Biochemist: Our target is 3-deoxy-D-manno-octulosonate 8-phosphate phosphatase from Nitrospirota, and the binder is a minibinder.
Target sequence: MRSTSLSDKAKKIEFLLLDVDGILTDGKIFIDSYGNELKTFHIHDGHGIYLIKKAGIDVGIISGRSSRSVEHRAKELNITEVYQGITDKVSAYKQIKGKYNLSDECVAFMGDDLIDLPLLGLVGFSATAADAVSEVKEAVDMVTEKPGGGGAVRELIDFILKAKG
Starting binder sequence, our first template: RQIKKETYALDPLDILEAVRKFRERFPEIRFDIAVIALKGDDGSLHFDVFVDLDEDEEVSDEILEEMRSYLESLLDEVERKYQ
The structures are computed models, and every verdict on binding is a prediction drawn from how a modelled interface scores, not a measurement. What happens to binding if we go with R20D and R23H together, both on helix 1 of the binder?

Structural biologist: It improves, by prediction, so this double mutant becomes the template. In the starting model, binder R20 rests against target Y34, while binder R23 contacts Y34 and hydrogen-bonds to target N36. After the change, the D20 side chain hydrogen-bonds to target S33, at both its backbone and its side chain, though it sits near the like-charged target D32. H23 keeps both of R23's contacts. A short acidic side chain probably suits the polar S33, but the two substitutions arrive together, so neither can claim the gain alone.

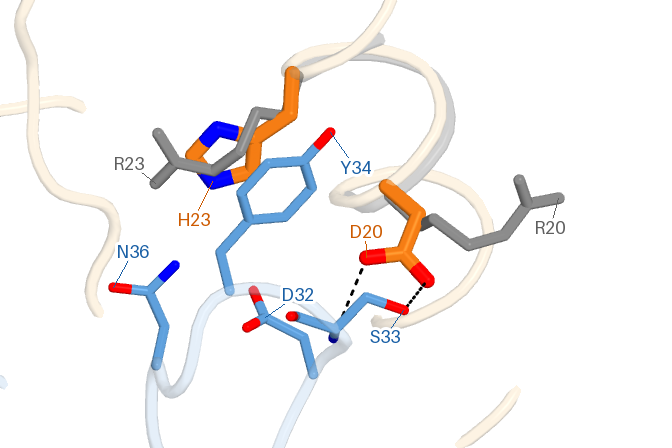
Close-up of R23H and R20D near target residues D32, S33, Y34 and N36, with the old side chains in gray, the new ones in orange and the target in blue. Dashes in these pictures mark polar contacts in a single prediction; some don't hold up in repeat predictions, and the text doesn't count them.

Biochemist: Next come Q2E on strand 1 and A37L on strand 2. What does the pair do to binding?

Structural biologist: It weakens predicted binding severely, and the template stays as it is. Binder Q2 only grazes target H72, whereas A37 lies against target T40 and pairs backbone to backbone with target K39 and F41. The model can't place the mutant on the target with any confidence, so there are no new contacts to read. Leucine is much larger than alanine, and one inference is that it crowds this closely paired strand. The added charge at position 2 can't be ruled out as a contributor.

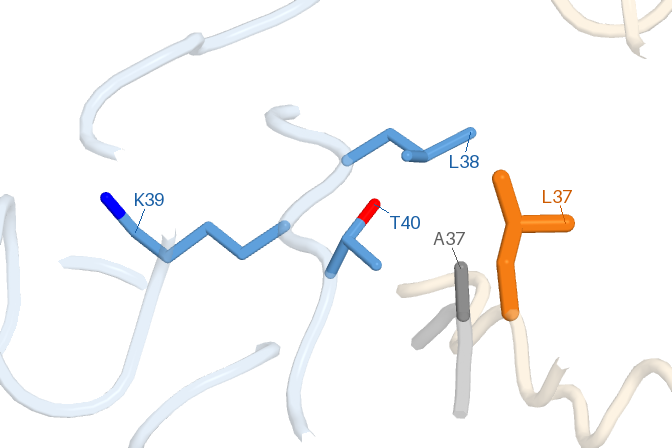
Close-up of A37L laid onto the earlier design's pose, with target residues L38, K39 and T40.

Biochemist: Would H23R on helix 1, combined with A34G on strand 2, strengthen how the binder grips the target?

Structural biologist: No, the grip is predicted to weaken, so H23 and A34 stay in the template. Binder R23 still lies against target Y34, but the hydrogen bond that H23 makes to target N36 is gone. At position 34, alanine rests against target R68, while glycine merely brushes R68 and S69. Glycine has no side chain to offer, which may cost some contact. The lost hydrogen bond may matter as well, and this mutant can't separate the two.

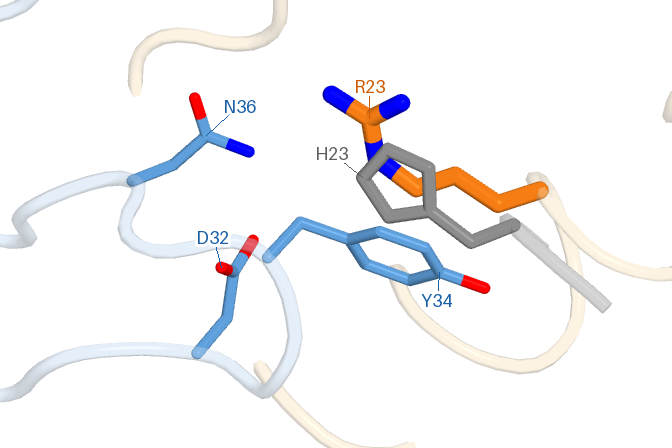
Close-up of H23R with target residues D32, Y34 and N36.

Biochemist: Staying on strand 2, does the combination of A34N and L38A weaken or strengthen binding to the target?

Structural biologist: It weakens it, and by a large margin in the predictions; the template is unchanged. Binder A34 sits against target R68, and binder L38 sits against target F41. No trustworthy placement of this mutant emerges, so the fate of those contacts is unknown. Cutting leucine down to alanine removes greasy surface that could otherwise cover an aromatic ring, a plausible loss. Asparagine also brings bulk and polarity to position 34, so the blame remains shared.

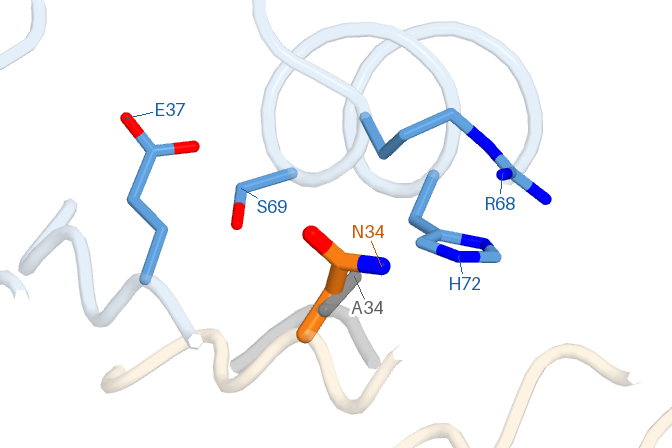
Close-up of A34N with target residues E37, R68, S69 and H72.

Biochemist: Does the V35I variant, a single substitution on strand 2, show enhanced affinity over the template?

Structural biologist: No, its predicted affinity is comparable, and V35 stays for now. Binder V35 touches target L38, pairs through its backbone with target K39, and uses its backbone again to hydrogen-bond to target S69. I35 does all of that too. Binder L16, over on helix 1, picks up a contact with target I31, but that doesn't register as a clear benefit. Valine and isoleucine are both greasy and close in size, which probably explains why little changes.

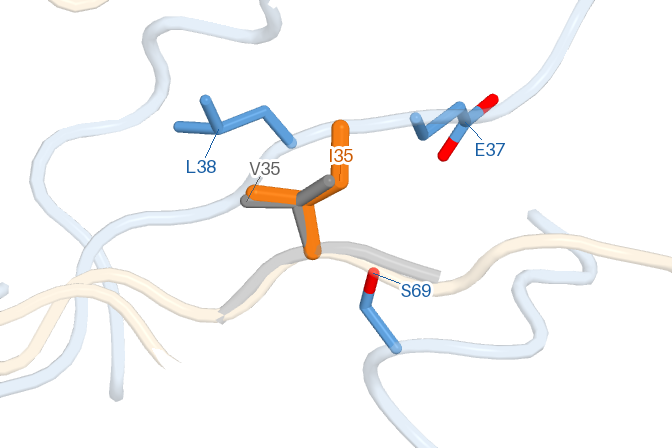
Close-up of V35I with target residues E37, L38 and S69.

Biochemist: Now a triple mutant: I33N and A34E on strand 2, with L45Y on strand 3. Does it leave the binding affinity of the binder intact?

Structural biologist: No, predicted affinity drops sharply, and none of the three is carried forward. In the template, binder I33 just touches target N36, L45 just touches target T40, and A34 makes the firmer contact, with target R68. Glutamate at position 34 might look attractive beside a positively charged arginine, yet the model settles on no dependable pose. One inference is that a larger, charged side chain doesn't fit where alanine does. With three substitutions at once, that remains a suspicion.

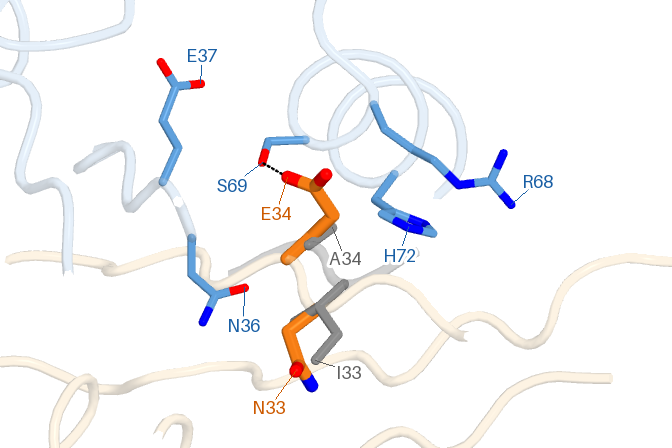
Close-up of A34E and I33N with target residues N36, E37, R68, S69 and H72.

Biochemist: What happens to binding if we go with D32E, A34L and A37F, all on strand 2?

Structural biologist: It gets far weaker in the predictions, so the template holds. Binder D32 forms a salt bridge with target R68, binder A34 lies against that same arginine, and binder A37 sits by target T40 within the paired strands. The mutant has no reliably modelled interface. Glutamate preserves the negative charge at position 32, so loss of charge isn't the explanation. Leucine and phenylalanine both add considerable bulk in place of alanine, which may be the problem, though the trio can't be pulled apart.

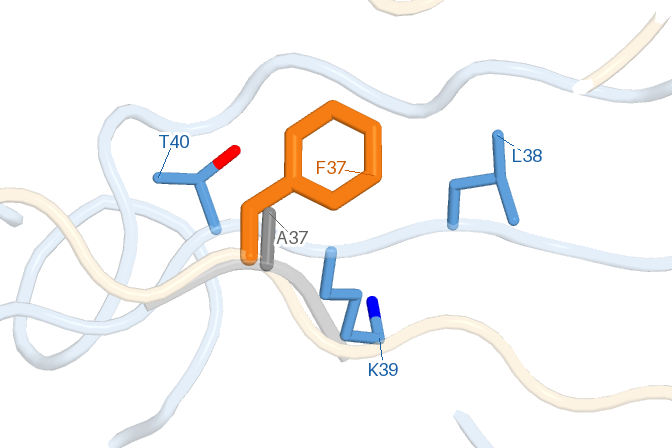
Close-up of A37F with target residues L38, K39 and T40.

Biochemist: V35I returns, this time with D48K on strand 3. What does the pair do to binding?

Structural biologist: It strengthens predicted binding, and the double mutant becomes the new template. Binder D48 sits close to target E76, negative beside negative. K48 contacts E76 and forms a salt bridge with it, so opposite charges now meet. I35 keeps the contacts of V35, and binder I33 gains one with target N36. Since V35I alone makes little predicted difference, the improvement points towards D48K, although D48K hasn't been tried by itself.

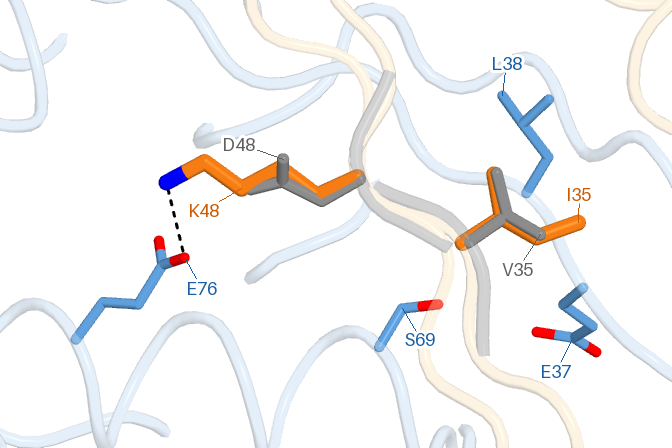
Close-up of V35I and D48K with target residues E37, L38, S69 and E76.

Biochemist: Would A34V, on its own, strengthen how the binder grips the target?

Structural biologist: No, it weakens the predicted grip drastically, and A34 remains in the template. The contacts don't explain why. Binder A34 touches target R68 and H72; V34 still touches both and adds target S69. Valine is bulkier than alanine, so a tighter fit could carry a cost that a list of contacts doesn't show, but that is only an inference. What this mutant does isolate is the substitution itself: no partner shares the blame.

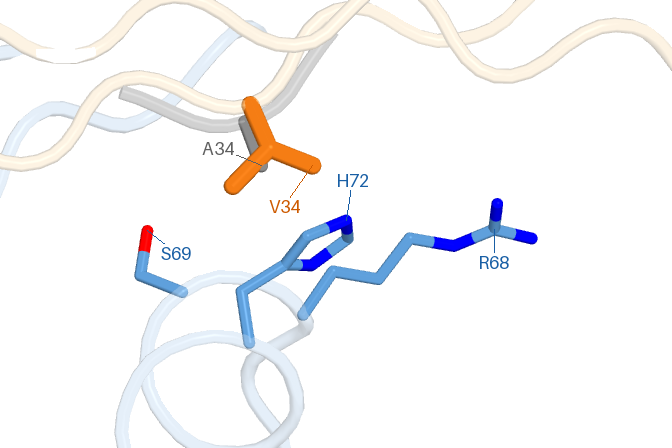
Close-up of A34V with target residues R68, S69 and H72.

Biochemist: Does the set of A37H on strand 2, D41T in the following loop and F50M on strand 3 weaken or strengthen binding to the target?

Structural biologist: It weakens it greatly, according to the predictions, and the template stays put. Binder H37 keeps the backbone pairing with target K39 and F41, and even adds a hydrogen bond to target T40. Binder D41 loses its hydrogen bond to target H42, and T41 rests against target H44 instead. M50 still contacts target H72, as F50 does, but without an aromatic ring. The lost D41 interaction may hurt, yet it hardly accounts for so large a fall, and the three effects can't be separated.

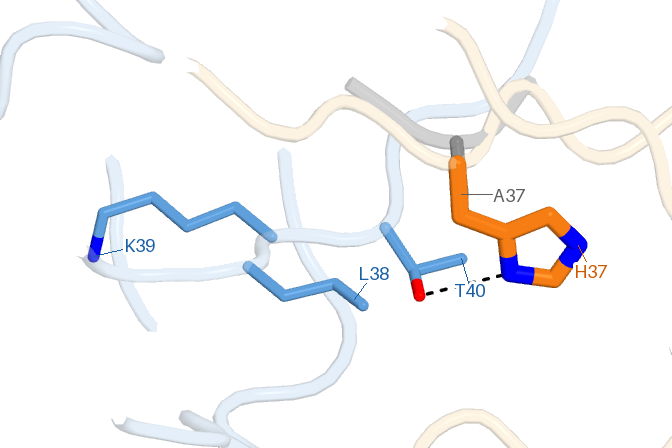
Close-up of A37H with target residues L38, K39 and T40.

Biochemist: Does the K39I variant, a lone substitution on strand 2, show enhanced affinity over the template?

Structural biologist: No, it is predicted to be greatly diminished, and K39 stays. Binder K39 lies against target T40 and pairs through its backbone with target F41 and I43. For the isoleucine version, the model offers no pose worth trusting. Isoleucine has a backbone that can pair too, so the difference presumably lies in the side chain: a long, positively charged one gives way to a shorter, greasy one. This substitution acts alone, so the predicted loss belongs to it.

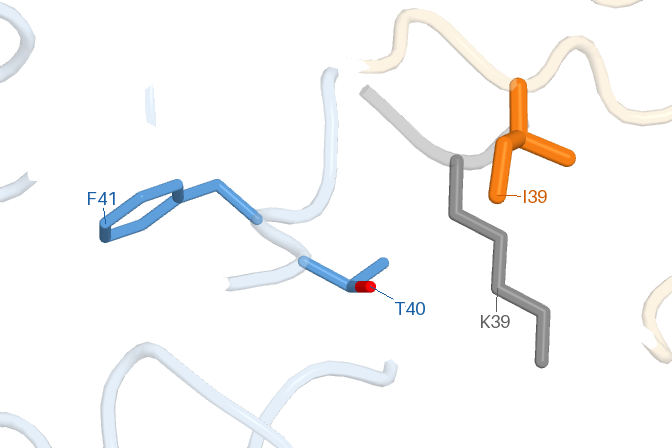
Close-up of K39I laid onto the earlier design's pose, with target residues T40 and F41.

Biochemist: Does pairing D32Y with K39T, again on strand 2, leave the binding affinity of the binder intact?

Structural biologist: No, predicted affinity falls steeply, so both original residues are kept. Binder D32 sits against target R68, and K39 holds the same place beside target T40, F41 and I43 as before. The modelled complex can't be relied on once both change. Tyrosine gives up the negative charge facing an arginine, and threonine gives up lysine's positive charge. Either loss could matter, and this mutant doesn't say which matters more.

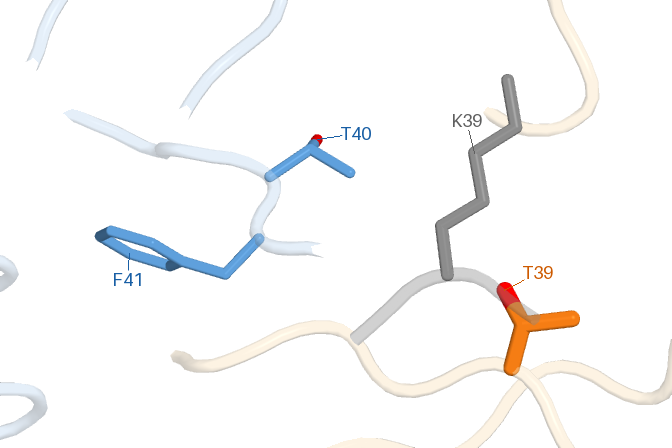
Close-up of K39T laid onto the earlier design's pose, with target residues T40 and F41.

Biochemist: What happens to binding if we go with V19T on helix 1, plus R30N and D54E, both in loops?

Structural biologist: It improves in the predictions, and all three substitutions enter the template. Binder V19 only skims target D32 and N36, while T19 hydrogen-bonds to target D32. Positions 30 and 54 have no lasting contact with the target before or after. Nearby, binder L16 now reaches target I31, and binder D20 sits against target S33. A hydroxyl group suits an acidic neighbour better than a greasy side chain does, so V19T is the likeliest contributor, but it isn't tested apart from the loop changes.

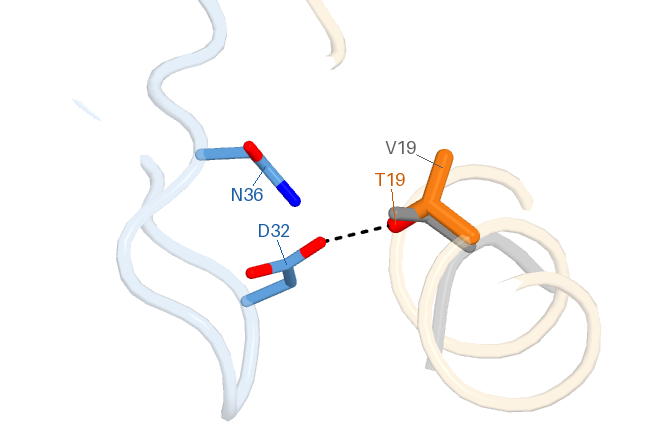
Close-up of V19T with target residues D32 and N36.

Biochemist: What do D20N on helix 1 and A37I on strand 2 do to binding together?

Structural biologist: They weaken it severely, by prediction, and the template is retained. Binder N20 keeps the hydrogen bonds to target S33 and no longer places a negative charge near target D32, but it loses contact with target Y34. I37 keeps its backbone pairing and adds contact with target L38. Around it, though, binder I35 loses a backbone pairing with target E37, and binder L38 comes away from target F41. Isoleucine's extra bulk may disturb its neighbours on the strand, but D20N is present too.

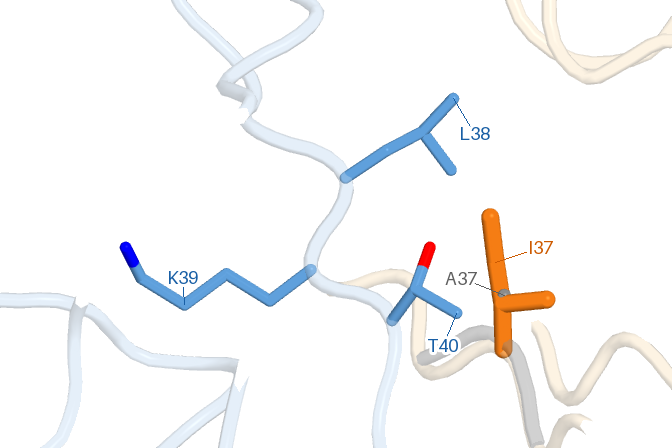
Close-up of A37I with target residues L38, K39 and T40.

Biochemist: Would Q2E on strand 1 with D32T on strand 2 strengthen how the binder grips the target?

Structural biologist: No, the predicted grip becomes far weaker, and neither substitution is kept. Binder Q2 makes only a marginal contact with target H72, whereas binder D32 has its salt bridge to target R68. The mutant can't be docked convincingly in the model. Threonine carries no charge, so it can't form that salt bridge, which is the more natural suspect. Still, Q2E comes along with it, and the two aren't separated.

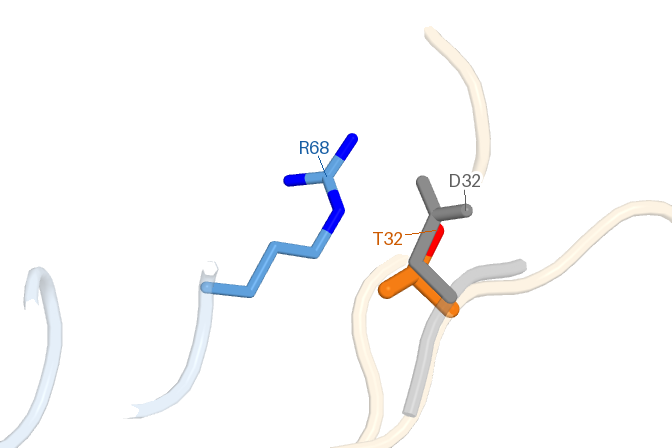
Close-up of D32T laid onto the earlier design's pose, with target residue R68.

Biochemist: Does H23I on helix 1, together with K39V on strand 2, weaken or strengthen binding to the target?

Structural biologist: It weakens it heavily in the predictions; H23 and K39 stay in the template. Binder H23 contacts target Y34 and hydrogen-bonds to target N36. Binder K39 touches target H42 and pairs by backbone with target F41 and I43. The model gives no placement firm enough to compare. Isoleucine's side chain can't hydrogen-bond to N36, and valine lacks lysine's charge, so both swaps plausibly cost something, in proportions unknown.

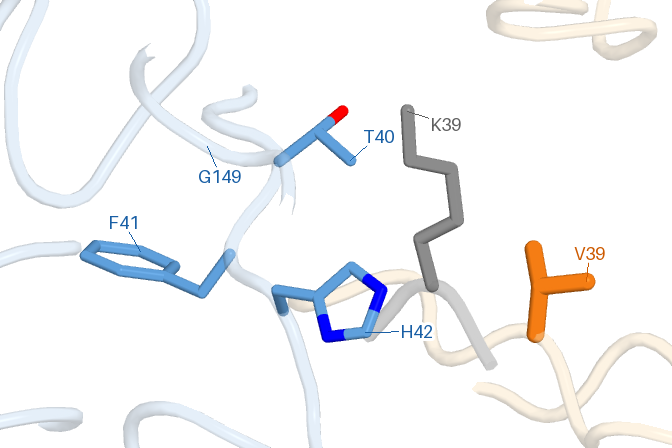
Close-up of K39V laid onto the earlier design's pose, with target residues T40, F41, H42 and G149.

Biochemist: Does the L10D variant, changed in the loop before helix 1, show enhanced affinity over the template?

Structural biologist: Yes, enhanced by prediction, and D10 joins the template. The interface doesn't explain it: neither L10 nor D10 has a steady contact with the target. Aspartate is charged where leucine is greasy, which may suit an exposed loop better, but nothing in the contacts confirms that. The substitution is alone, so the predicted gain is its own even though the cause is unclear.

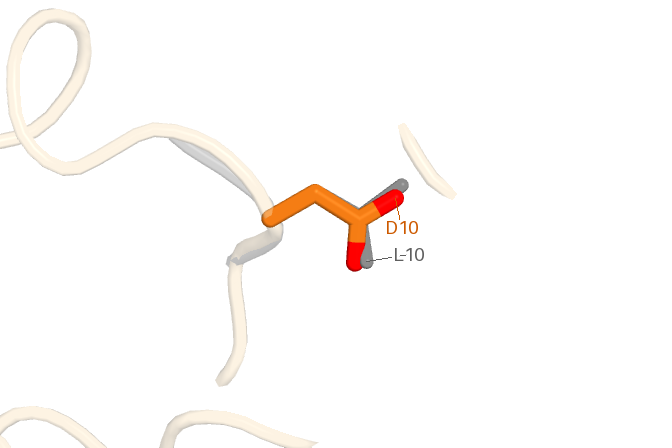
Close-up of L10D, with no target residue close enough to be drawn.

Biochemist: And I36H, at the middle of strand 2: does it leave the binding affinity of the binder intact?

Structural biologist: No, predicted affinity drops, and I36 is kept. Binder I36 nestles among target F41, S69, H72 and R73. H36 gains a hydrogen bond to target E76 but gives up S69. Elsewhere, binder I35 loses backbone pairing with target E37 and K39, and I33 loses a backbone hydrogen bond to target N36. The new polar contact apparently doesn't repay the losses along the strand.

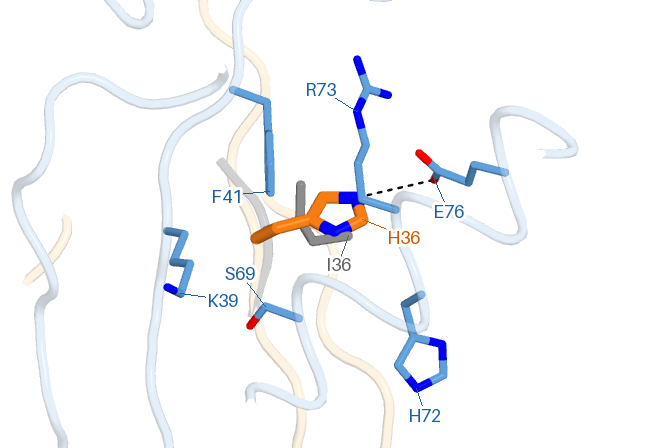
Close-up of I36H with target residues K39, F41, S69, H72, R73 and E76.

Biochemist: Which design stands as the overall best, then?

Structural biologist: The L10D mutant, which also carries V19T, R20D, R23H, R30N, V35I, D48K and D54E. It is predicted to bind far better than the starting design, with a confidently modelled interface.
Final binder sequence: RQIKKETYADDPLDILEATDKFHERFPEINFDIAIIALKGDDGSLHFKVFVDLEEDEEVSDEILEEMRSYLESLLDEVERKYQ

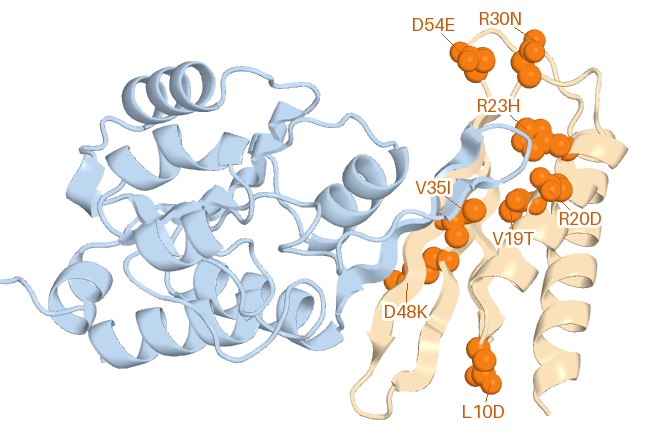
The whole final complex, with the target in pale blue, the binder in pale orange and the side chains that differ from the start as orange spheres.

Biochemist: So what does this target want from a binder?

Structural biologist: The predictions favor a strand that pairs closely with the target's F41 strand, and strand 2 of the binder does that work. Keep position 34 as alanine: valine alone is predicted to be much worse, and every other replacement fails in company. Position 37 also looks best small, though its larger replacements never appear alone. Position 39 favors lysine; isoleucine alone fails, and threonine and valine fail alongside other changes. At 36, a greasy isoleucine is preferred to histidine, while 35 accepts valine or isoleucine.

Charge should match the neighbourhood. Aspartate at 32 faces target R68, and lysine at 48 faces target E76, although neither position is tested in isolation. On helix 1, small polar side chains at 19 and 20 and histidine at 23 suit the polar stretch from target D32 to N36, again with shared credit. Binder P12, I15 and L16 cover greasy target residues such as F30 and L38; they are untested, so keeping them is simply the cautious choice.

What to avoid is bulk at 34 and probably at 37, loss of the lysine at 39, and like charges facing E76. A new hydrogen bond is no guarantee either: H37 and H36 each gain one, and both mutants are still predicted to bind less well.